# Editing a minibinder against an ImmA/IrrE family metallo-endopeptidase

The target was an ImmA/IrrE family metallo-endopeptidase from Bacillaceae.

Target sequence: MPRSIKPQMLEGDSEELKQLLTDWISAIDIPVVFENTGSANGYYHLVDNYIAIHEERSTMQQLKTLVHEYAHHLLHRKNGGEFNTASTDIKESQAESVAFIVMAHYNFDTSKYSFPYVAGWSGDIDIIKKIGTDIVKCSHTIIEKLGAKEESKEVVTA

Starting binder sequence: LSKYFSPEVLEQFAQGKDPDIDPPSPEEIARLARELAKELAANLEPPTEEEALRLAYVFRLIAQQ

Modelled complex:
């Protein structure tokens, strides 16, 4: 019986992380609100096209959640990517994977990351490869968008 | 850690089989995932089919821990 993987809450809360979160929010192109999202770490609102982030999570968890929900915006809105009609498990696996790659790009400690299932693992390998390709493309889009903001900030401070 | 991405291992995974190799430790899986993610994030060209397969295999390894 395969061992199931449970998500873990990320830790980390510093002024540097809070500034980074502010920078990332200003770099993306949809609104972000902070609220009590109940048991969820956040959500992407498909109809109104905004991200909600749980106001009481650590800043590091909020950074991850921002990327996770923005991946839903890029991949899963009704006029969005090829997997907008995919099962909920596949959509969540893609968003978690995008967050993993983006956070790793910024050298955040990913040793504590715990993915739930990759829903497409038991399916056709061509489907799994397509899921992975879309994950990488989405991650690149996000890294480019976040990097463009950092580049503008760096130029101003030089 | 290159042995986990050998042609033989990836081909067995692509066929839906468990590769014939001792499973990596949790620490090895985390290192594989981080190194792969950095590699995938550093080159913004469209991903190759092999890169997609490596990522899918890492996700299976994480799920099997």
């Amino acid at each position: 019986m395969p061992r199931s993987i449970k998500p873990q809450m990320l830790e980390g809360d510093s002024e540097e992380l809070k500034q980074l979160l502010t920078d990332w929010i200003s770099a993306i192109d949809i609104p972000v609100v902070f609220e009590n999202t109940g048991s969820a770490n956040g959500y992407y609102h498909l109809v109104d096209n905004y991200i909600a982030i749980h106001e009481e999570r650590s800043t590091m968890q909020q950074l991850k959640t921002l990327v996770h929900e923005y991946a839903h915006h890029l991949l899963h809105r009704k006029n969005g990517g090829e997997f907008n009609t995919a099962s909920t498990d596949i959509k969540e696996s893609q968003a978690e994977s995008v967050a993993f790659i983006v956070m790793a790009h910024y050298n955040f400690d990913t040793s504590k990351y715990s993915f739930p299932y990759v829903a497409g693992w038991s399916g056709d390998i061509d489907i799994i490869k397509k899921i992975g390709t879309d994950i990488v493309k989405c991650s690149h889009t996000i890294i480019e968008k976040l990097g463009a903001k950092e580049e503008s900030k760096e130029v101003v401070t030089a | 850690l290159s042995k986990y991405f050998s042609p033989e291992v990836l081909e067995q995974f692509a066929q839906g089989k468990d590769p014939d190799i001792d499973p990596p430790s949790p620490e090895e899986i985390a290192r594989l995932a981080r190194e792969l993610a950095k590699e995938l994030a550093a080159n913004l060209e469209p991903p190759t089919e092999e890169e997609a397969l490596r990522l899918a295999y890492v996700f299976r390894l994480i799920a099997q821990q």

Nothing was measured experimentally; all structures and effects on binding were computed predictions.

## Trial 1: phenylalanine 13 to leucine

Leucine at position 13, in the binder's first helix, was predicted to impair binding. Phe13 had rested against target Ile125, which the smaller leucine scarcely reached, suggesting that a useful hydrophobic contact had weakened. The starting design remained the parent, the best design so far and the basis for the next edit.

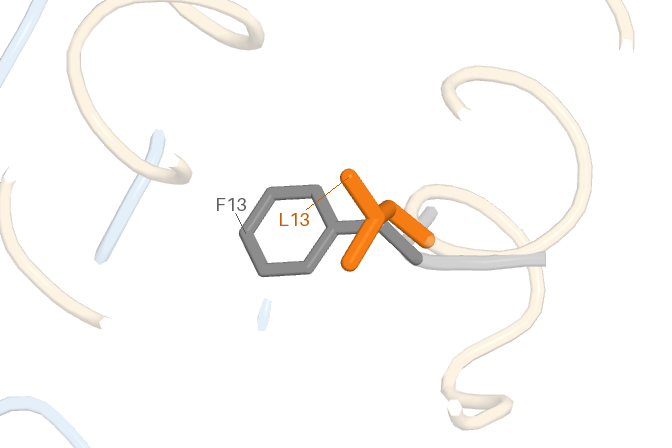
Phenylalanine 13 to leucine, with the old side chain (gray) overlaid on the new (orange); target residues, blue elsewhere, are too distant to appear. The close-ups each come from a single predicted structure, whose polar contacts are dashed; the text goes by what most predictions agree on, which may be fewer bonds.

## Trial 2: proline 47 to glutamine

Glutamine at position 47, in the loop between the binder's second and third helices, left predicted binding essentially unchanged and was not retained. Proline's contacts with target Val136 and Lys137 disappeared, as did some packing elsewhere. Gains such as a salt bridge from binder Arg34 to target Asp109 may have compensated.

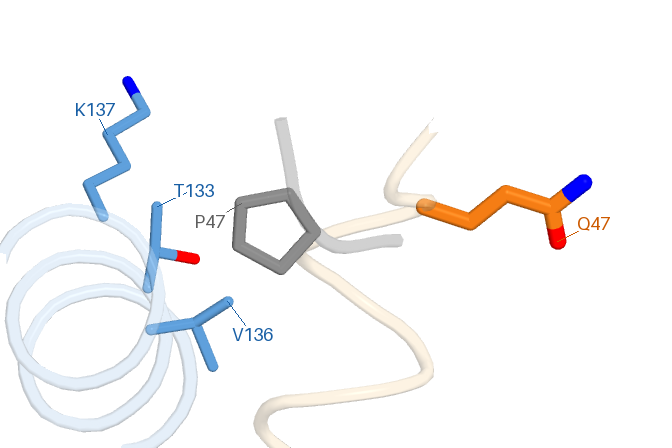
Proline 47 to glutamine, beside target Thr133, Val136 and Lys137.

## Trial 3: alanine 14 to valine and leucine 44 to isoleucine

Together, these edits were predicted to impair binding, and both were discarded. In the parent, Ala14 in the first helix had grazed target Ile125, while Leu44 in the loop lay against target His140 and Glu144. The edited binder could not be placed reliably, so its contacts offered no explanation, and neither edit could be singled out.

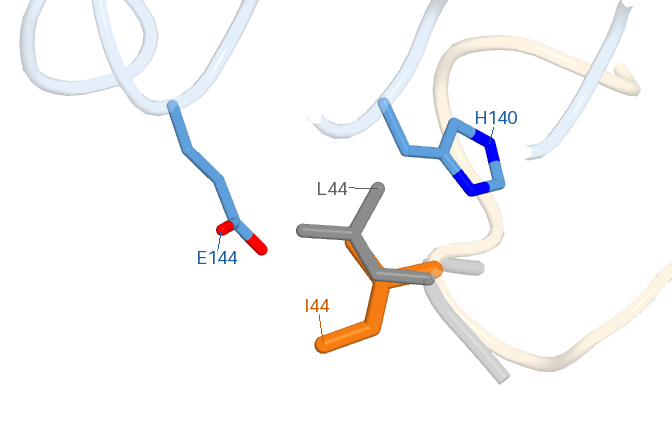
Leucine 44 to isoleucine, with target His140 and Glu144.

## Trial 4: alanine 41 to leucine

Predicted binding was impaired by leucine at position 41, in the second helix, so the parent stood. Alanine had touched target His105; leucine also reached Ile101, Ser139, His140 and Ile143. However, binder Leu40 lost its backbone hydrogen bond to target His140, and binder Ala37 left target Phe100. The added bulk probably disturbed the fit of the helix.

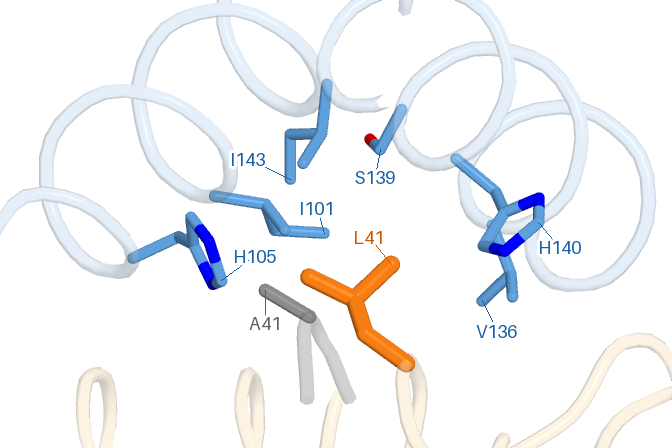
Alanine 41 to leucine, among target Ile101, His105, Ser139, His140 and Ile143.

## Trial 5: glutamate 49 to aspartate

Aspartate at position 49, in the third helix, was predicted to improve binding, and this design became the parent. Glutamate had formed a salt bridge with target Lys129, whereas aspartate, equally charged but one methylene shorter, made only marginal contact with it. The contacts did not explain the gain.

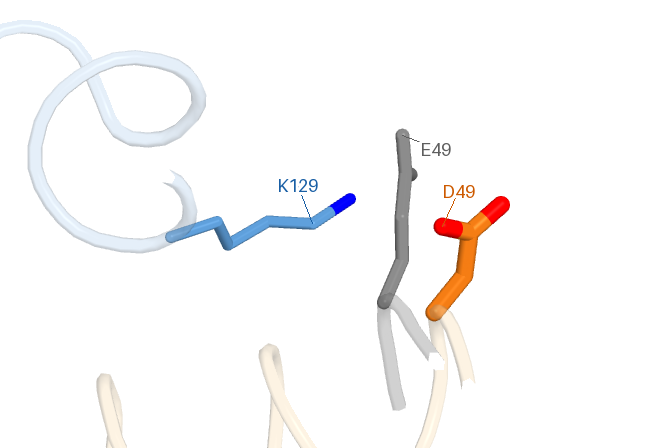
Glutamate 49 to aspartate, near target Lys129.

## Trial 6: alanine 41 to leucine and alanine 56 to lysine

This pair was predicted to impair binding severely and was dropped. Leu41 again reached target Ser139, His140 and Ile143. In the third helix, Lys56 kept alanine's contacts with target Trp121 and Ile128 and added a hydrogen bond to the Trp121 backbone. The binder shifted, and its Leu40 again lost the hydrogen bond to target His140. The penalty exceeded that of Leu41 alone, hinting at crowding by lysine, although the two trials had different parents.

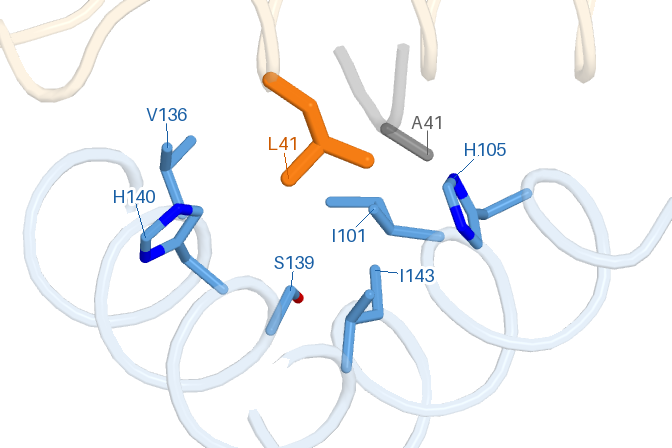
Alanine 41 to leucine in the paired edit, with target His105, Ser139, His140 and Ile143.

## Trial 7: alanine 37 to methionine

A large impairment of binding was predicted for methionine at position 37, and the parent was kept. From the second helix, alanine had fitted against target Phe100 and Ile101. Methionine retained both and reached Ala104, but binder Leu53 lost target Ile125. Although chemically suited to this hydrophobic patch, methionine was probably too large for it.

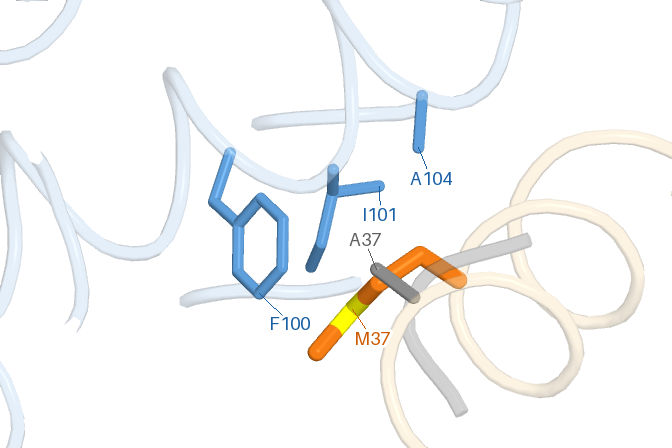
Alanine 37 to methionine, against target Phe100, Ile101 and Ala104.

## Trial 8: leucine 44 to proline and glutamate 45 to glycine

The two loop edits were predicted to impair binding and were not carried forward. Leu44 had contacted target His140, Ile143 and Glu144, with a backbone hydrogen bond to His140. Proline only brushed His140, as did either residue at position 45, and binder Ala41 lost its hydrogen bond to target His105. Proline lacks an amide hydrogen and glycine adds flexibility, so either could have unsettled the loop.

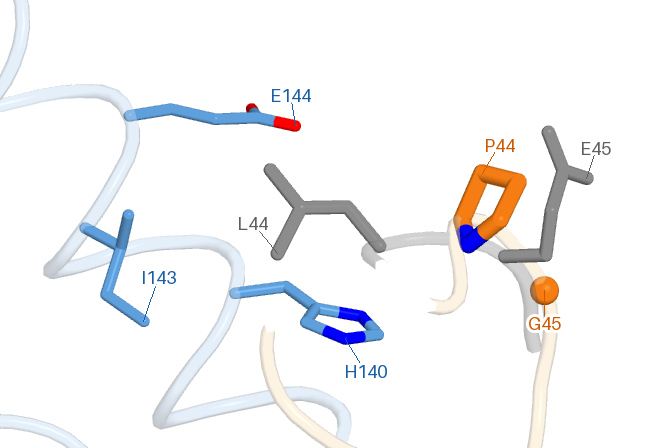
Leucine 44 to proline and glutamate 45 to glycine, near target His140, Ile143 and Glu144.

## Trial 9: leucine 53 to methionine and isoleucine 62 to alanine

Binding was predicted to improve with these third-helix edits, and both entered the parent. Met53 kept leucine's contact with target Ile125 and added Lys129. Ile62 had only skimmed target Pro116 and Tyr117, whereas Ala62 settled against Phe115. Binder Arg34 and Leu55 also gained contacts, though others were lost. A flexible methionine and a smaller alanine may have let the helix sit better, but their contributions were not separated.

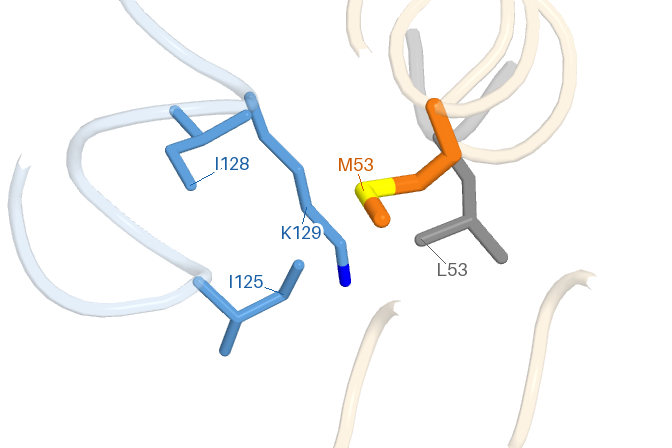
Leucine 53 to methionine, with target Ile125, Ile128 and Lys129.

## Trial 10: alanine 52 to lysine

Lysine at position 52, in the third helix, was predicted to improve binding and was carried forward. Alanine had touched only target Gly132. Lysine lay along target Lys129, Gly132 and Thr133, hydrogen bonding to Thr133 and the Lys129 backbone. Its long chain and terminal amine plausibly suited a surface offering both room to pack and oxygen atoms to accept hydrogen bonds.

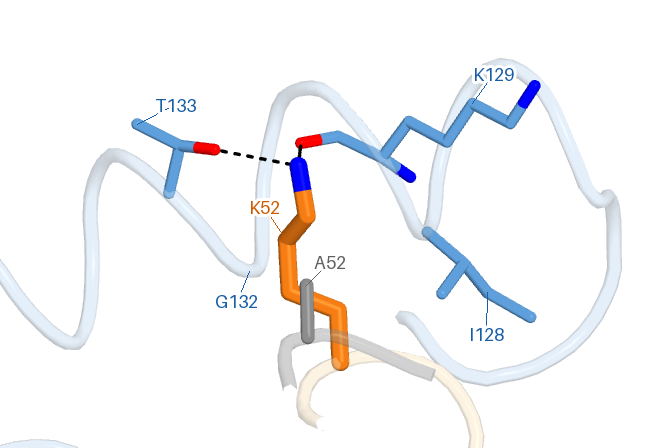
Alanine 52 to lysine, alongside target Lys129, Gly132 and Thr133.

## Trial 11: arginine 34 to lysine

Little change in binding was predicted with lysine at position 34, in the second helix, so arginine stayed. Lysine preserved the salt bridge to target Asp109 but gave up the contact with Phe100, suggesting that arginine's additional packing was dispensable.

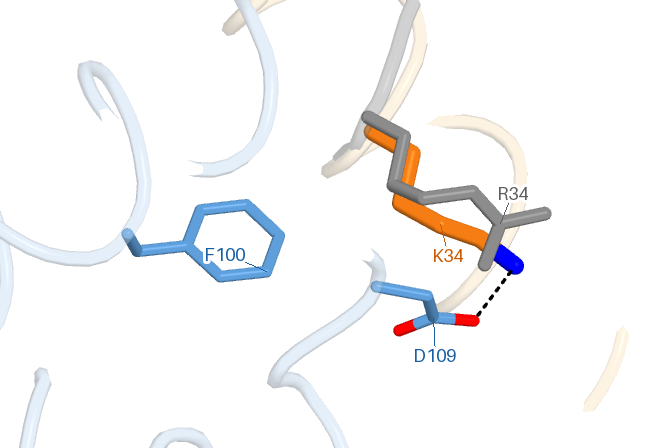
Arginine 34 to lysine, with target Phe100 and Asp109.

## Trial 12: phenylalanine 59 to methionine

Methionine at position 59 was predicted to impair binding greatly and was discarded. From the third helix, the phenyl ring had engaged target Ser97, Phe100, Val118 and Trp121. Methionine kept only Trp121 and added Phe115, while binder Phe13, Ala30 and Arg34 each lost a contact. A slender, flexible chain apparently could not replace a broad ring in this largely hydrophobic site.

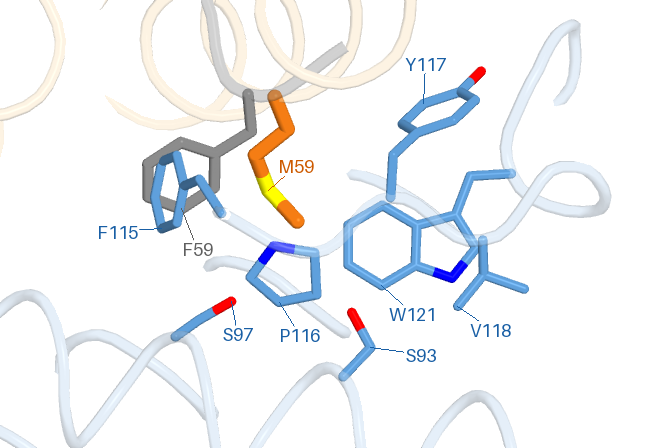
Phenylalanine 59 to methionine, among target Ser97, Phe115, Val118 and Trp121.

## Trial 13: alanine 30 to tyrosine

Placing tyrosine at position 30, in the second helix, was predicted to impair binding, and alanine was retained. Tyrosine kept the contact with target Phe115 and added Ser111, but distant interactions were lost, including the hydrogen bond from binder Lys52 to the target Lys129 backbone. Accommodating the ring may have strained the fit elsewhere.

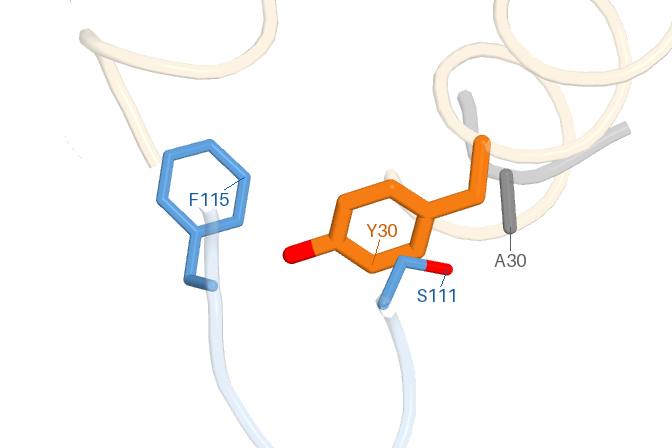
Alanine 30 to tyrosine, beside target Ser111 and Phe115.

## Trial 14: glutamate 45 to serine

Serine at loop position 45 made no appreciable difference to predicted binding and was not adopted. Both residues made only glancing contact with target His140, consistent with a side chain that contributed little to the interface.

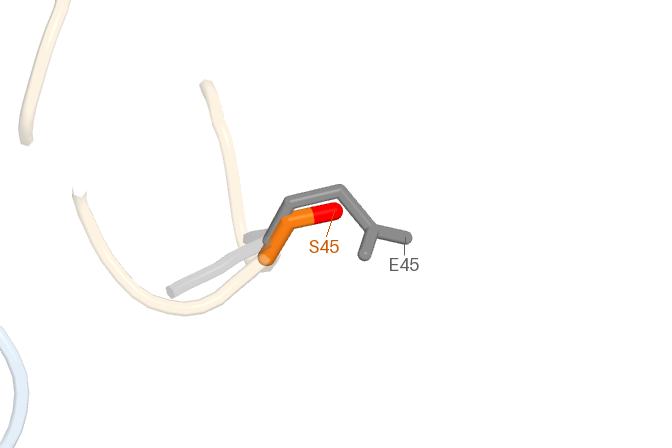
Glutamate 45 to serine, with no target residue near enough to be drawn.

## Trial 15: leucine 44 to glutamine

Predicted binding stayed about level with glutamine at loop position 44, leaving the parent in place. Leucine had rested on target His140, whereas glutamine barely met His140 and Glu144; binder Arg34 also lost its salt bridge to target Asp109. A hydrophobic side chain therefore seemed unnecessary at position 44.

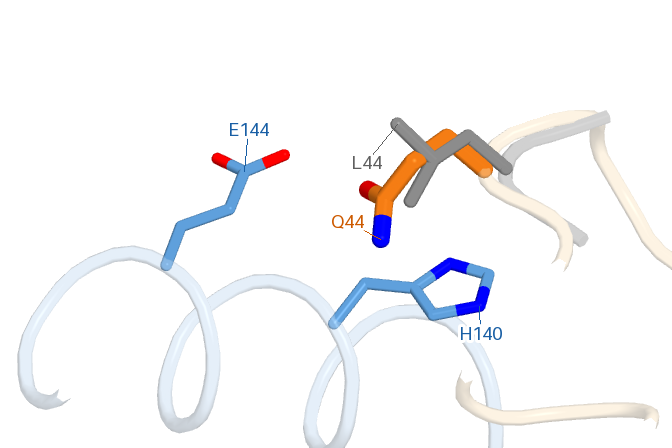
Leucine 44 to glutamine, near target His140 and Glu144.

## Trial 16: alanine 37 to glutamate

Glutamate at position 37 was predicted to impair binding sharply and was rejected. No dependable pose emerged, but a carboxylate would be costly to bury where alanine had met target Phe100 and Ile101. Since methionine had also fared badly, size was the likely common problem, with charge a possible further burden.

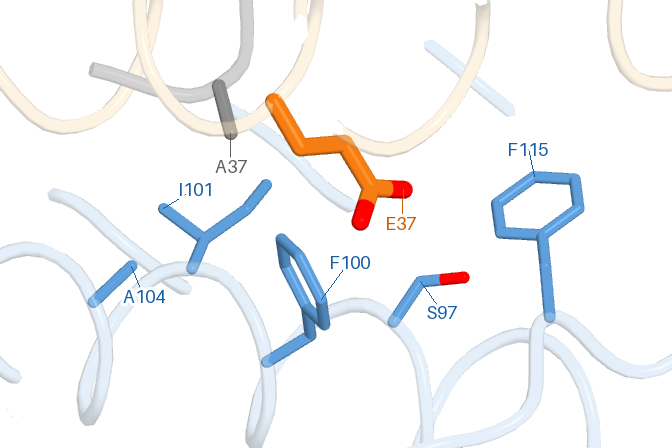
Alanine 37 to glutamate, with target Phe100, Ile101 and Ala104.

## Trial 17: proline 47 to tryptophan

With tryptophan at loop position 47, predicted binding was strongly impaired, and proline stayed. Proline had lain against target Val136, while the variant's placement was too uncertain to assign contacts. Glutamine had been tolerated in an earlier parent, so the bulky indole was a likelier cause than the loss of proline itself.

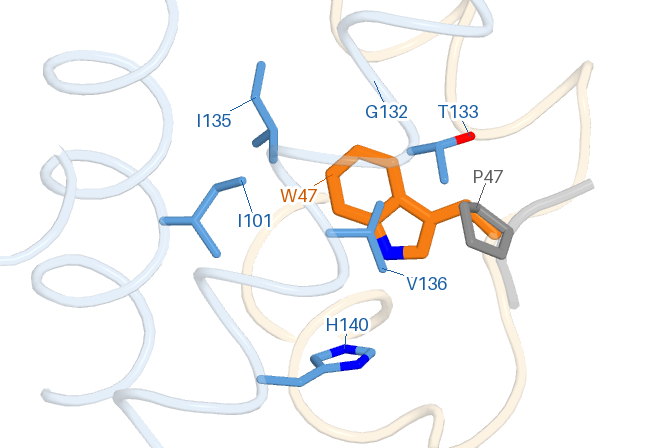
Proline 47 to tryptophan, near target Thr133, Val136 and His140.

## Trial 18: methionine 53 to arginine

Arginine at position 53 was predicted to impair binding severely and was not kept. Methionine had covered target Ile125 and Ile128; arginine held only Ile125, and binder Ala56 and Arg60 lost interactions with target Ser122. The isoleucines probably favored a nonpolar partner, such as methionine or the earlier leucine, over a charged one.

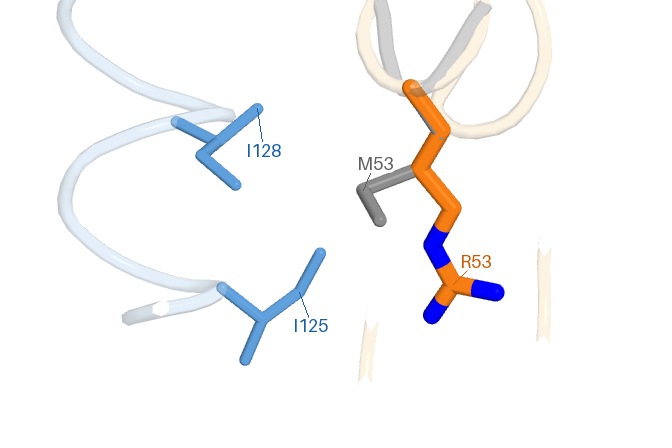
Methionine 53 to arginine, beside target Ile125 and Ile128.

## Trial 19: alanine 56 to glycine

Glycine at position 56 was predicted to leave binding much as it was, so alanine remained. Alanine had contacted target Trp121, Ser122 and Ile128, whereas glycine only grazed the first two. Binder Arg34 and Arg60 each lost a polar interaction as well. The contacts did not explain why these losses were tolerated.

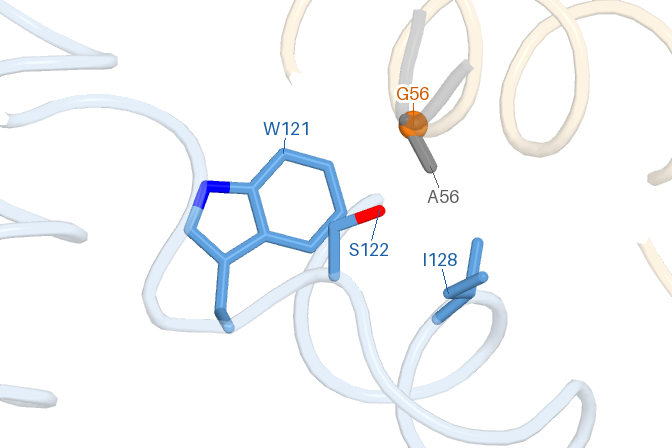
Alanine 56 to glycine, with target Trp121, Ser122 and Ile128.

## The final design and what the predictions favored

The best design came from trial 10 and was predicted to bind far better than the start. It combined glutamate 49 to aspartate, alanine 52 to lysine, leucine 53 to methionine and isoleucine 62 to alanine.

Final binder sequence: LSKYFSPEVLEQFAQGKDPDIDPPSPEEIARLARELAKELAANLEPPTDEEKMRLAYVFRLAAQQ

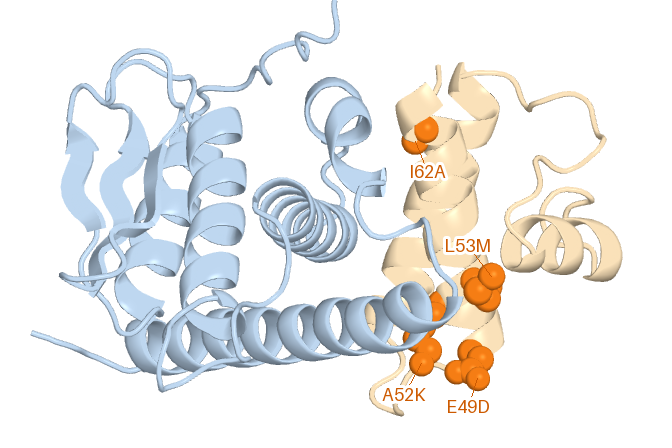
The final complex, with the target pale blue, the binder pale orange and the side chains that differ from the start as orange spheres.

The binder's second and third helices carried most of the modelled interface. On the second, the predictions favored small side chains: Ala30 against target Phe115, Ala37 against target Phe100 and Ile101, and Ala41 against target His105. Either arginine or lysine served at position 34, opposite target Asp109.

On the third helix, they favored an aromatic ring at position 59 beside target Phe100, Val118 and Trp121, a nonpolar chain at 53 against target Ile125 and Ile128, and lysine at 52 to hydrogen bond with target Thr133 and the Lys129 backbone. Aspartate was preferred at 49 for unclear reasons, and alanine at 62 was supported only together with Met53.

The binder's loop accepted individual polar replacements at 44, 45 and 47. The predictions argued against added bulk at 30, 37 and 41, tryptophan at 47, arginine at 53 and removal of the ring at 59. Where alanine already fitted the second helix to this target, larger side chains could gain local contacts and still impair predicted binding.